# Substitutions in a minibinder designed against ribosomal protein uL24

Target, large ribosomal subunit protein uL24 from Bacteria candidate phyla: MRSNKIKTKKLKFHIKKNDLVEVITGEEKERRGRVLEIISEKTMAIVEGINLVKKHQRARSQTKPSGIVTVPAPIHVSNLVLICPKCGKKAKVRMERIENKRVRICRKCGESIE

Starting binder, 72 residues: GHHHHEEEYDEEDERFYRKLARIMLKYMKEELEKNGLEEDKETFLEIFDEFAEKFPEFDPEIFRRIFREVLQ

In silico complex, binder last:
């Protein structure tokens, strides 16, 4: 019997730093942000404004301030979809060989994504 | 020369944990500075624990140890 983990293989992982992406699952669904970091070792990304962890930093003494610390947590790229910079739509991306190089092609508008 | 039974962790995972820890610390420090807050290692460890909960494939003991090393 197969594991449900195969959902992580739904999409090719062609997301690069500075791409605009949208979250497709979870509480952040439909939120968009630019990719700040790619963590290729585990196919993860840190996306601006997405998957935020908020913790209240307690005052250690009466002379130290308290406050909220907000940090973007990494998110697996399988939860992201590229937003095509040309047409602005969710890009289902194909890799095409153009002049013996692989190029990302938006399936919606047919333009190359670079 | 001495032979030690010091950790021979999976080096690929260790590089990942160190990279993630450095990235997390970078954004934590930036956020603290923006809000005029002082660095607090206990808060950093609490944020780290919440990150580890989001990634069940992580070994939280190894990740936490490496994060403490990066905090130094």
């Amino acid at each position: 019997m197969r594991s449900n983990k195969i959902k992580t293989k739904k999409l090719k992982f062609h997301i690069k730093k500075n791409d605009l992406v949208e979250v497709i699952t979870g509480e952040e669904k439909e939120r968009r942000g630019r990719v700040l970091e790619i963590i290729s070792e585990k196919t993860m990304a840190i996306v601006e404004g997405i998957n935020l962890v908020k913790k209240h930093q307690r005052a250690r003494s009466q002379t130290k301030p308290s406050g909220i610390v907000t940090v973007p947590a990494p998110i697996h790229v399988s939860n992201l979809v590229l937003i095509c910079p040309k047409c602005g739509k969710k890009a289902k991306v194909r890799m095409e060989r153009i002049e013996n190089k692989r190029v990302r092609i938006c399936r919606k508008c047919g333009e190359s994504i670079e | 020369g001495h032979h030690h039974h010091e950790e021979e962790y999976d080096e690929e995972d260790e590089r990942f944990y160190r990279k993630l820890a450095r990235i997390m610390l970078k954004y934590m420090k930036e956020e603290l500075e923006k809000n005029g807050l002082e660095e607090d290692k206990e808060t950093f460890l609490e944020i780290f624990d919440e990150f580890a909960e989001k990634f069940p494939e992580f070994d939280p003991e190894i990740f936490r140890r490496i994060f403490r090393e990066v905090l130094q």

The site spans several target strands and their loops. Target Ile39, Met44, Ile46, Val53, Val69, Val71, Pro72 and Pro74 form a nonpolar surface, bordered by polar residues such as Glu37, Glu41, Lys42, Asn51, Lys55 and Gln57. The binder covers it with helices 1 and 2 and neighboring loops. All structures and effects described here come from computational prediction, not measurement.

## 1. D13E and E50K

With D13E and E50K, the mutant ranks level with the starting design, which is kept. In helix 1, Glu13 preserves the salt bridge that Asp13 makes with target Lys42. In helix 2, Lys50 still lies against target Val53 but gives up the packing and salt bridge with target Lys55, suggesting that this charge pair is dispensable here.

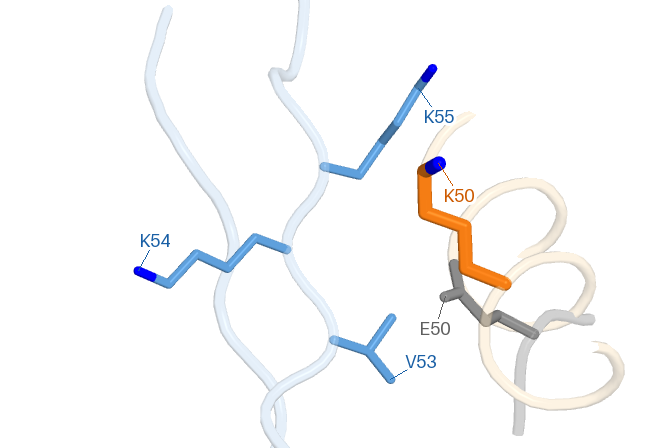
E50K near target Val53, Lys54 and Lys55, with the old side chain gray, the new one orange and target residues blue. In every panel, a dashed line is a polar contact in that particular model; some don't hold up in repeat predictions, and the text doesn't count them.

## 2. E46D

E46D leaves the modelled interaction essentially unchanged and is not retained. Glu46 in helix 2 only grazes target Lys55, whereas the shorter Asp46 rests against it and forms a salt bridge with target Arg58. Binder Ile47 loses target Val53, however, so gains and losses may cancel.

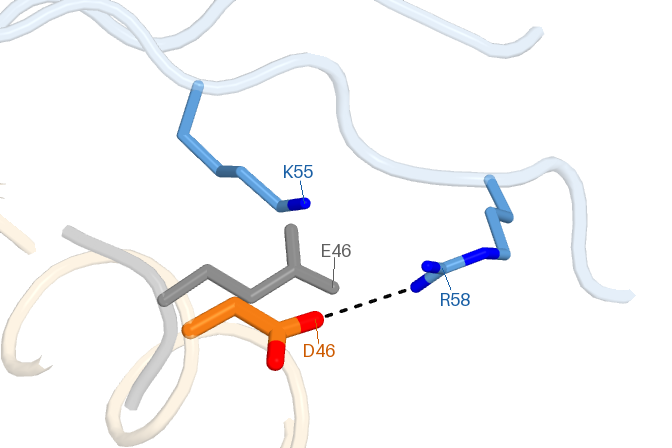
E46D beside target Lys55 and Arg58.

## 3. D13E, K19A, L37V and D40H

Together, D13E, K19A, L37V and D40H make a poorer predicted binder, and the starting design stands. The mutant cannot be placed reliably on the target, so its contacts are unknown. Originally, binder Asp13, Lys19 and Asp40 pair with target Lys42, Glu41 and Arg60, respectively, while binder Leu37 lies along target Pro65, Ser66 and Gly67. Removing charges and shortening the leucine could each contribute.

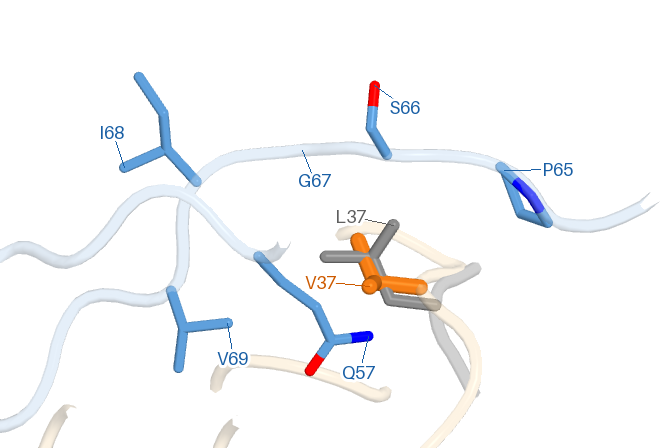
L37V, with the mutant superimposed on the earlier pose, near target Gln57, Pro65, Ser66, Gly67 and Val69.

## 4. I23V and E42I

The combination of I23V and E42I neither raises nor lowers the rank appreciably and is set aside. In helix 1, the smaller Val23 keeps target Ile46 but trades Ile39 for Glu37. In helix 2, Ile42 leans on target Arg60, which Glu42 hardly reaches. Binder Tyr27 also loses its hydrogen bond to target Glu37, without an evident net cost.

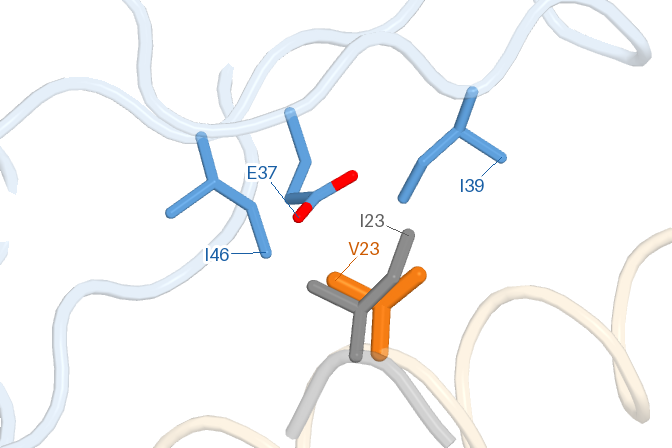
I23V among target Glu37, Ile39 and Ile46.

## 5. Y27L and K54R

The mutant carrying Y27L and K54R outperforms the starting design in silico and becomes the best design so far. In helix 1, Leu27 retains the tyrosine's packing on target Leu36 and Pro72 but drops Glu37. In helix 2, Arg54 keeps the hydrogen bond to target Asn51, leaves Val53, and bonds to the backbone of target Asn51 and Leu52. Binder Met24 now reaches target Val71. A closer nonpolar fit or the added hydrogen bonding could be responsible.

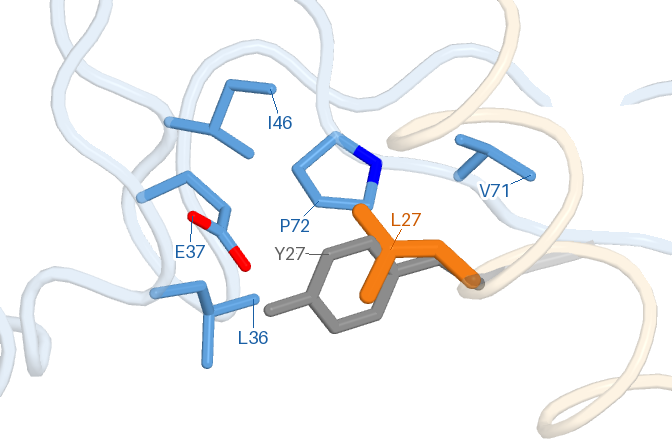
Y27L near target Leu36, Glu37, Ile46, Val71 and Pro72.

## 6. T43Y

T43Y is expected to hurt binding and is discarded. Thr43 in helix 2 touches target Gln57 and Val69 and hydrogen-bonds to Gln57. Tyr43 keeps the packing, extends it to target Lys55, and bonds to the Lys55 backbone instead. Meanwhile, binder Met24 loses target Val71 and binder Asp40 loses target Gln57. Accommodating the tyrosine may disturb more than its new contacts repay.

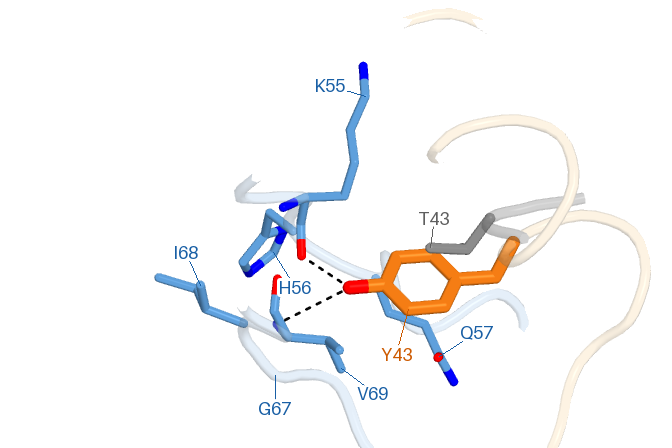
T43Y near target Lys55, His56, Gln57 and Val69.

## 7. K19E

K19E has no clear effect on the ranking, so Lys19 stays. This helix 1 lysine forms a salt bridge with target Glu41 and a hydrogen bond to the target Ile38 backbone. Glu19 instead meets target Ile39 and bonds to the Ser40 backbone. Tolerance of a reversed charge suggests that the salt bridge is replaceable.

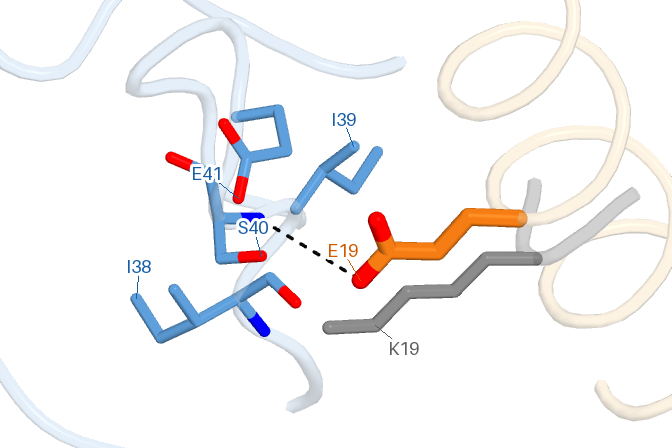
K19E alongside target Ile38, Ile39, Ser40 and Glu41.

## 8. I23Y and F51I

Pairing I23Y with F51I gives a comparable predicted binder, and neither is carried forward. Tyr23 keeps target Glu37 and Ile46 but leaves Ile39 for Leu36, hydrogen-bonding to its backbone. In helix 2, Phe51 covers target Val53, Ala73 and Pro74, while the smaller Ile51 reaches only Ala73. Both substitutions may be tolerated, or their effects may offset each other.

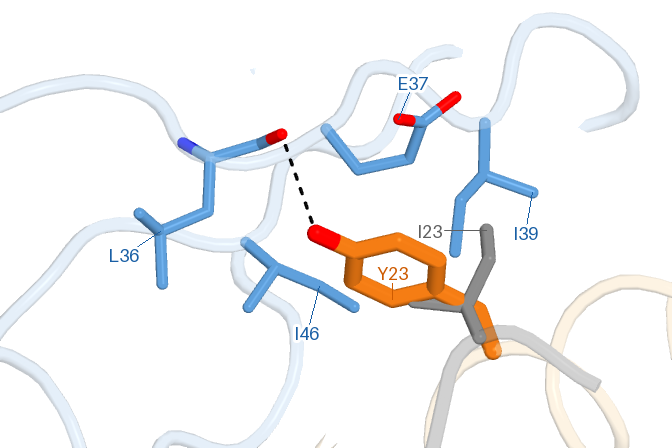
I23Y among target Leu36, Glu37, Ile39 and Ile46.

## 9. F16Y, K19I, L20V and E38A

With F16Y, K19I, L20V and E38A, the modelled interaction gets much weaker, and the mutant is dropped. Phe16 in helix 1 rests on target Ile39, Glu41 and Lys42, but Tyr16 merely brushes Met44. Ile19 forfeits the lysine's polar contacts, and Val20 shifts from target Pro74 to Ile39. In the loop, Ala38 keeps the backbone hydrogen bond to target Gln57 but loses Lys64. Helix 1 appears less well seated, though no single substitution can be blamed.

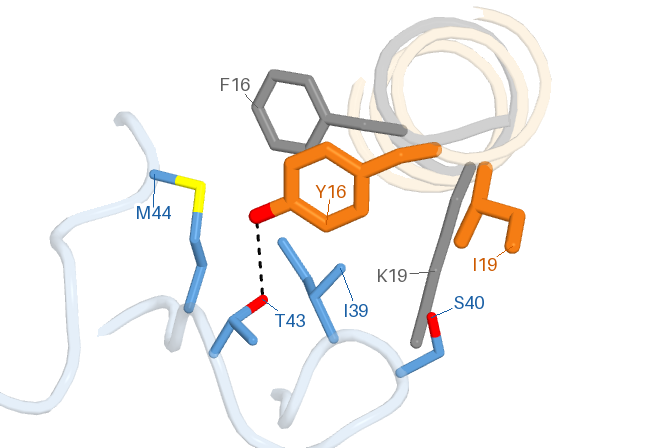
F16Y and K19I, with the old binder superimposed on the new pose, near target Ile39, Ser40, Thr43 and Met44.

## 10. F55N

F55N ranks higher and gives the new best design so far. Phe55, in the loop after helix 2, contacts target Met44 and Pro74, whereas Asn55 touches only Met44. Binder Phe51 gains target Pro72, while binder Met24 loses target Val71. Removing the ring may let helix 2 settle differently, but the contacts do not clearly explain the gain.

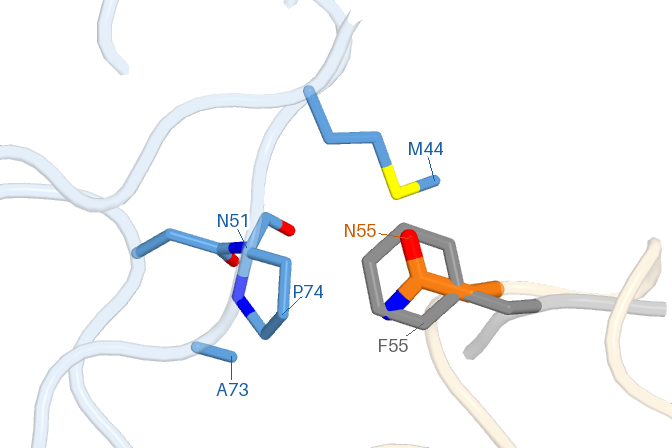
F55N near target Met44, Asn51, Ala73 and Pro74.

## 11. R15W and F16L

Combining R15W and F16L lowers the rank, so both are rejected. In helix 1, Trp15 lies against target Glu41, which Arg15 scarcely contacts. Leu16 keeps target Glu41 and Lys42 but loses Ile39. Binder Asp13, Ile23 and Glu31 also lose target Lys42, Ile39 and Val69, respectively, suggesting that the pair loosens the whole helix.

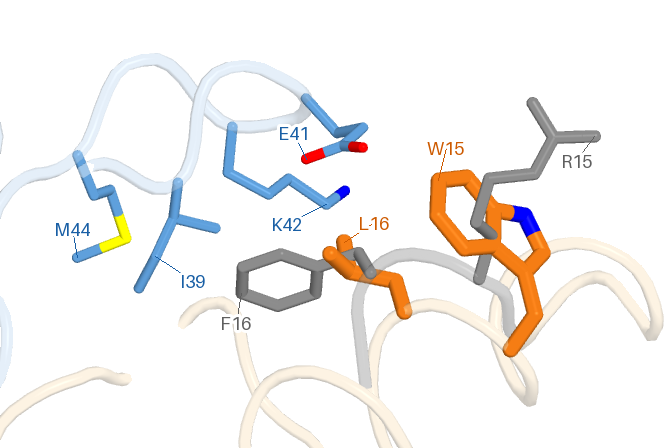
F16L and R15W beside target Ile39, Glu41, Lys42 and Met44.

## 12. L32M and F51I

L32M with F51I strengthens the modelled interaction, and both enter the best design so far. In helix 1, the flexible Met32 settles on target Val69, which Leu32 only skims. Ile51 keeps just target Pro74 from the phenylalanine's broad footprint, while binder Met24 regains target Val71 and binder Glu50 packs against target Lys55. Since F51I brings no net gain in mutant 8, the benefit may depend on Met32 or on the changed background.

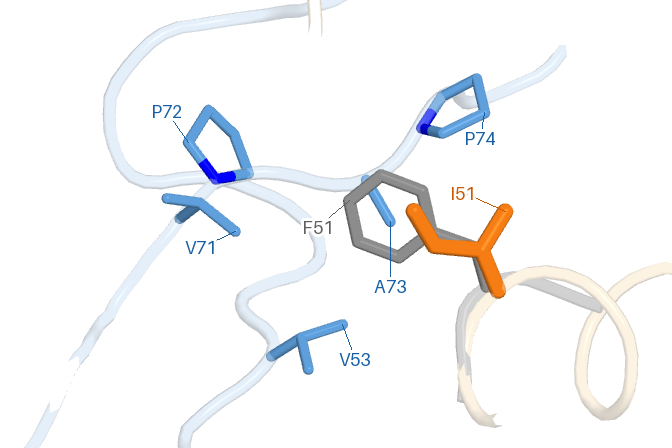
F51I near target Val53, Val71, Pro72, Ala73 and Pro74.

## 13. K19R, L27V, E38D and E46P

The mutant with K19R, L27V, E38D and E46P underperforms by a wide margin in silico and is abandoned. Arg19 gains bonds to target Glu41 and the Ile38 backbone, and Val27 adds target Ile46 to Pro72. The shorter Asp38 loses target Lys64. Pro46 still touches target Lys55, but proline lacks a backbone NH and may distort helix 2. Binder Leu20 and Ile23 both leave target Ile39, and binder Phe16 leaves target Met44, losses that may outweigh the added contacts.

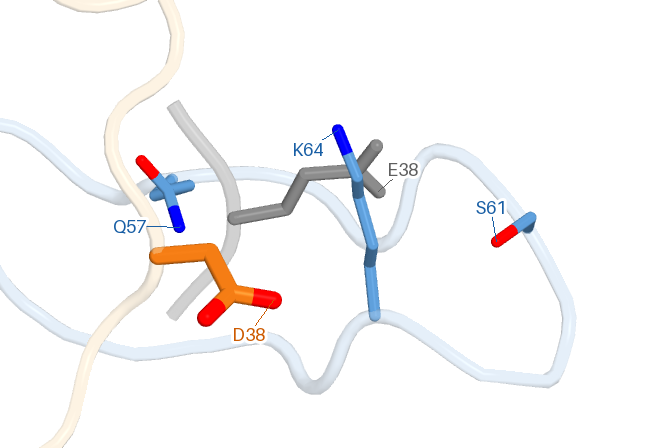
E38D near target Gln57, Ser61 and Lys64.

## 14. K26R, F48V, R54K and P60R

The set K26R, F48V, R54K and P60R yields a better predicted binder, which becomes the best design so far. In helix 1, Arg26 forms a salt bridge with target Glu37, where Lys26 at this stage has no stable partner. The restored Lys54 gives up the arginine's backbone bonds but keeps target Asn51 and Val53. Positions 48 in helix 2 and 60 in helix 3 make no lasting target contact before or after. Binder Phe58 gains target Pro74. The salt bridge is a plausible contributor, as are changes within the binder's fold.

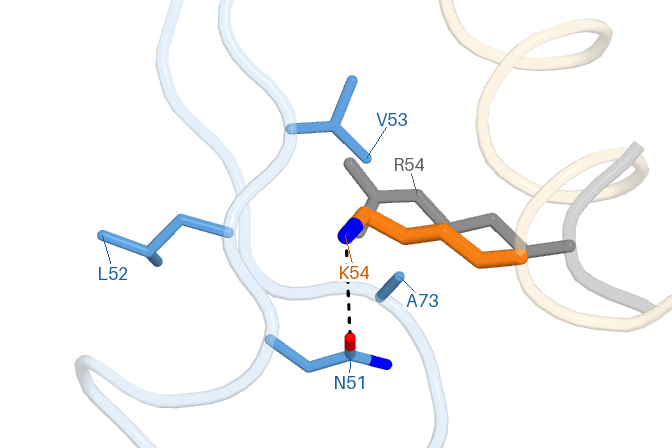
R54K beside target Asn51, Leu52, Val53 and Ala73.

## 15. D13R, F16M, E38M and E50R

Introducing D13R, F16M, E38M and E50R weakens the modelled interaction, and none is kept. Arg13 loses the salt bridge to target Lys42, and Arg50 replaces an attraction to target Lys55 with a nearby like charge. Met16 holds target Ile39 but not Glu41, Lys42 or Met44, and Met38 loses target Lys64. Because Lys50 is tolerated in mutant 1, charge reversal at position 50 seems an unlikely sole cause.

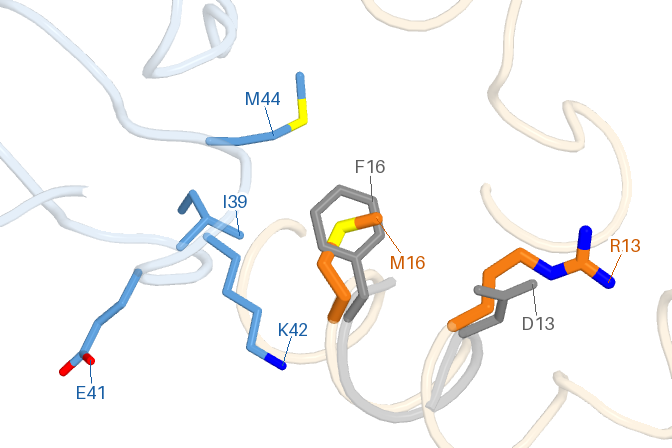
F16M and D13R near target Ile39, Glu41, Lys42 and Met44.

## 16. E7P and T43F

E7P plus T43F performs about as well in silico as the best design so far, which remains in place. Loop position 7 stays clear of the target. Phe43 exchanges the threonine's hydrogen bond to target Gln57 for wider packing across target Lys55, His56, Gln57 and Val69. Binder Asp40, Ile47 and Lys54 each lose a contact. As with Tyr43, the ring's gains seem to come at other residues' expense, though here they roughly balance.

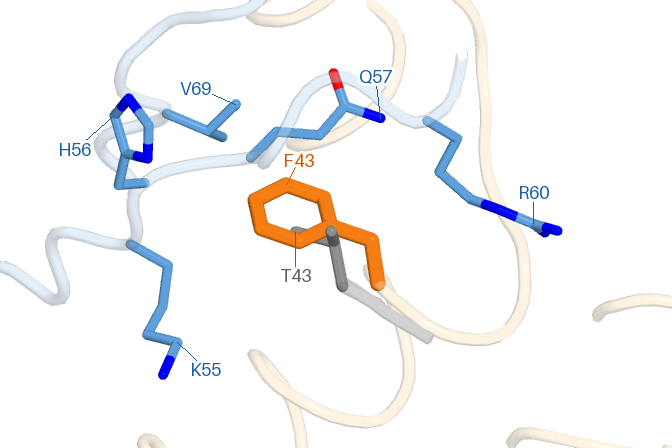
T43F near target Lys55, His56, Gln57, Arg60 and Val69.

## 17. L20F

L20F ranks lower and is not adopted. Phe20 touches target Ile39 and Pro74, just as Leu20 does. Along helix 1, however, binder Asp13 loses target Lys42, binder Phe16 loses target Met44, and binder Lys19 loses target Ile39. The larger side chain probably pushes this stretch away from the surface.

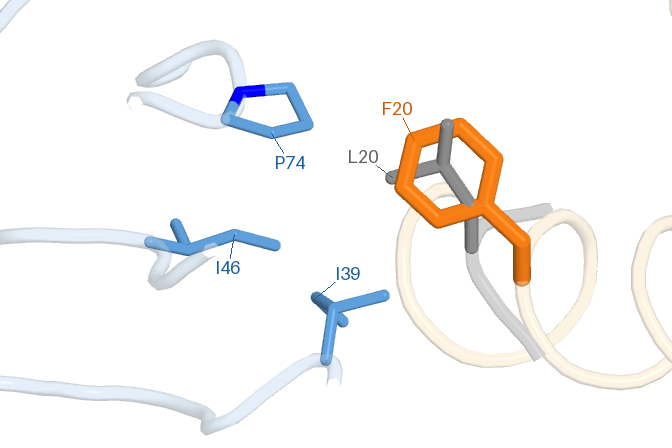
L20F among target Ile39, Ile46 and Pro74.

## The best design and what the target favors

The overall best is mutant 14, which ranks far above the start and has a confidently predicted interface. It carries K26R, Y27L, L32M, F48V, F51I, F55N and P60R.

Its sequence: GHHHHEEEYDEEDERFYRKLARIMLRLMKEEMEKNGLEEDKETFLEIVDEIAEKNPEFDREIFRRIFREVLQ

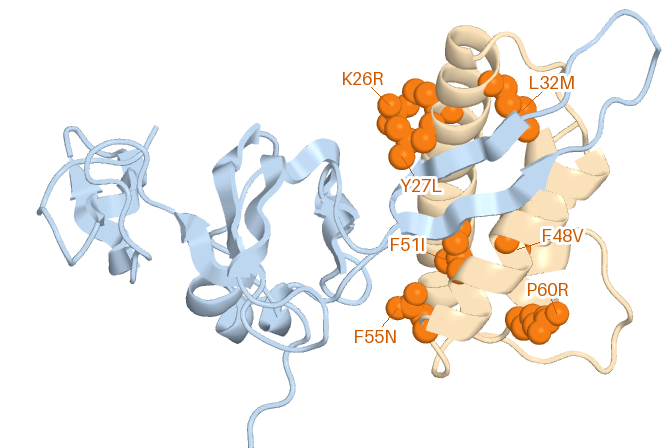
The final complex, with the target pale blue, the binder pale orange and side chains that differ from the start as orange spheres.

The predictions favor closely fitted nonpolar side chains along helix 1. Binder Phe16, Leu20 and Ile23 gather around target Ile39, while binder Met24, Leu27, Met28 and Met32 cover target Val69, Val71 and Pro72. Every mutant replacing Phe16 or Leu20 ranks lower, although only L20F is tested alone. Position 23 appears more forgiving. Binder Ile47 covers target Val53 and Val69, and binder Ile51 and Phe58 meet target Pro74. At neighboring position 55, the small, polar asparagine is favored over phenylalanine.

Around the rim, the favored design pairs binder Asp13 with target Lys42, binder Arg26 with target Glu37, and binder Glu50 with target Lys55. Binder Lys54 hydrogen-bonds to target Asn51, and binder Thr43 and the Glu38 backbone hold target Gln57. Replacements of Glu38 all lose target Lys64 and occur in lower-ranked mutants, always with other substitutions. Charge at positions 19 and 50 seems less critical.

The predictions argue against phenylalanine at position 20, tyrosine at position 43 and, less certainly, proline within helix 2. More generally, they give little reward to a side chain that adds contacts of its own while pulling other binder residues off the target.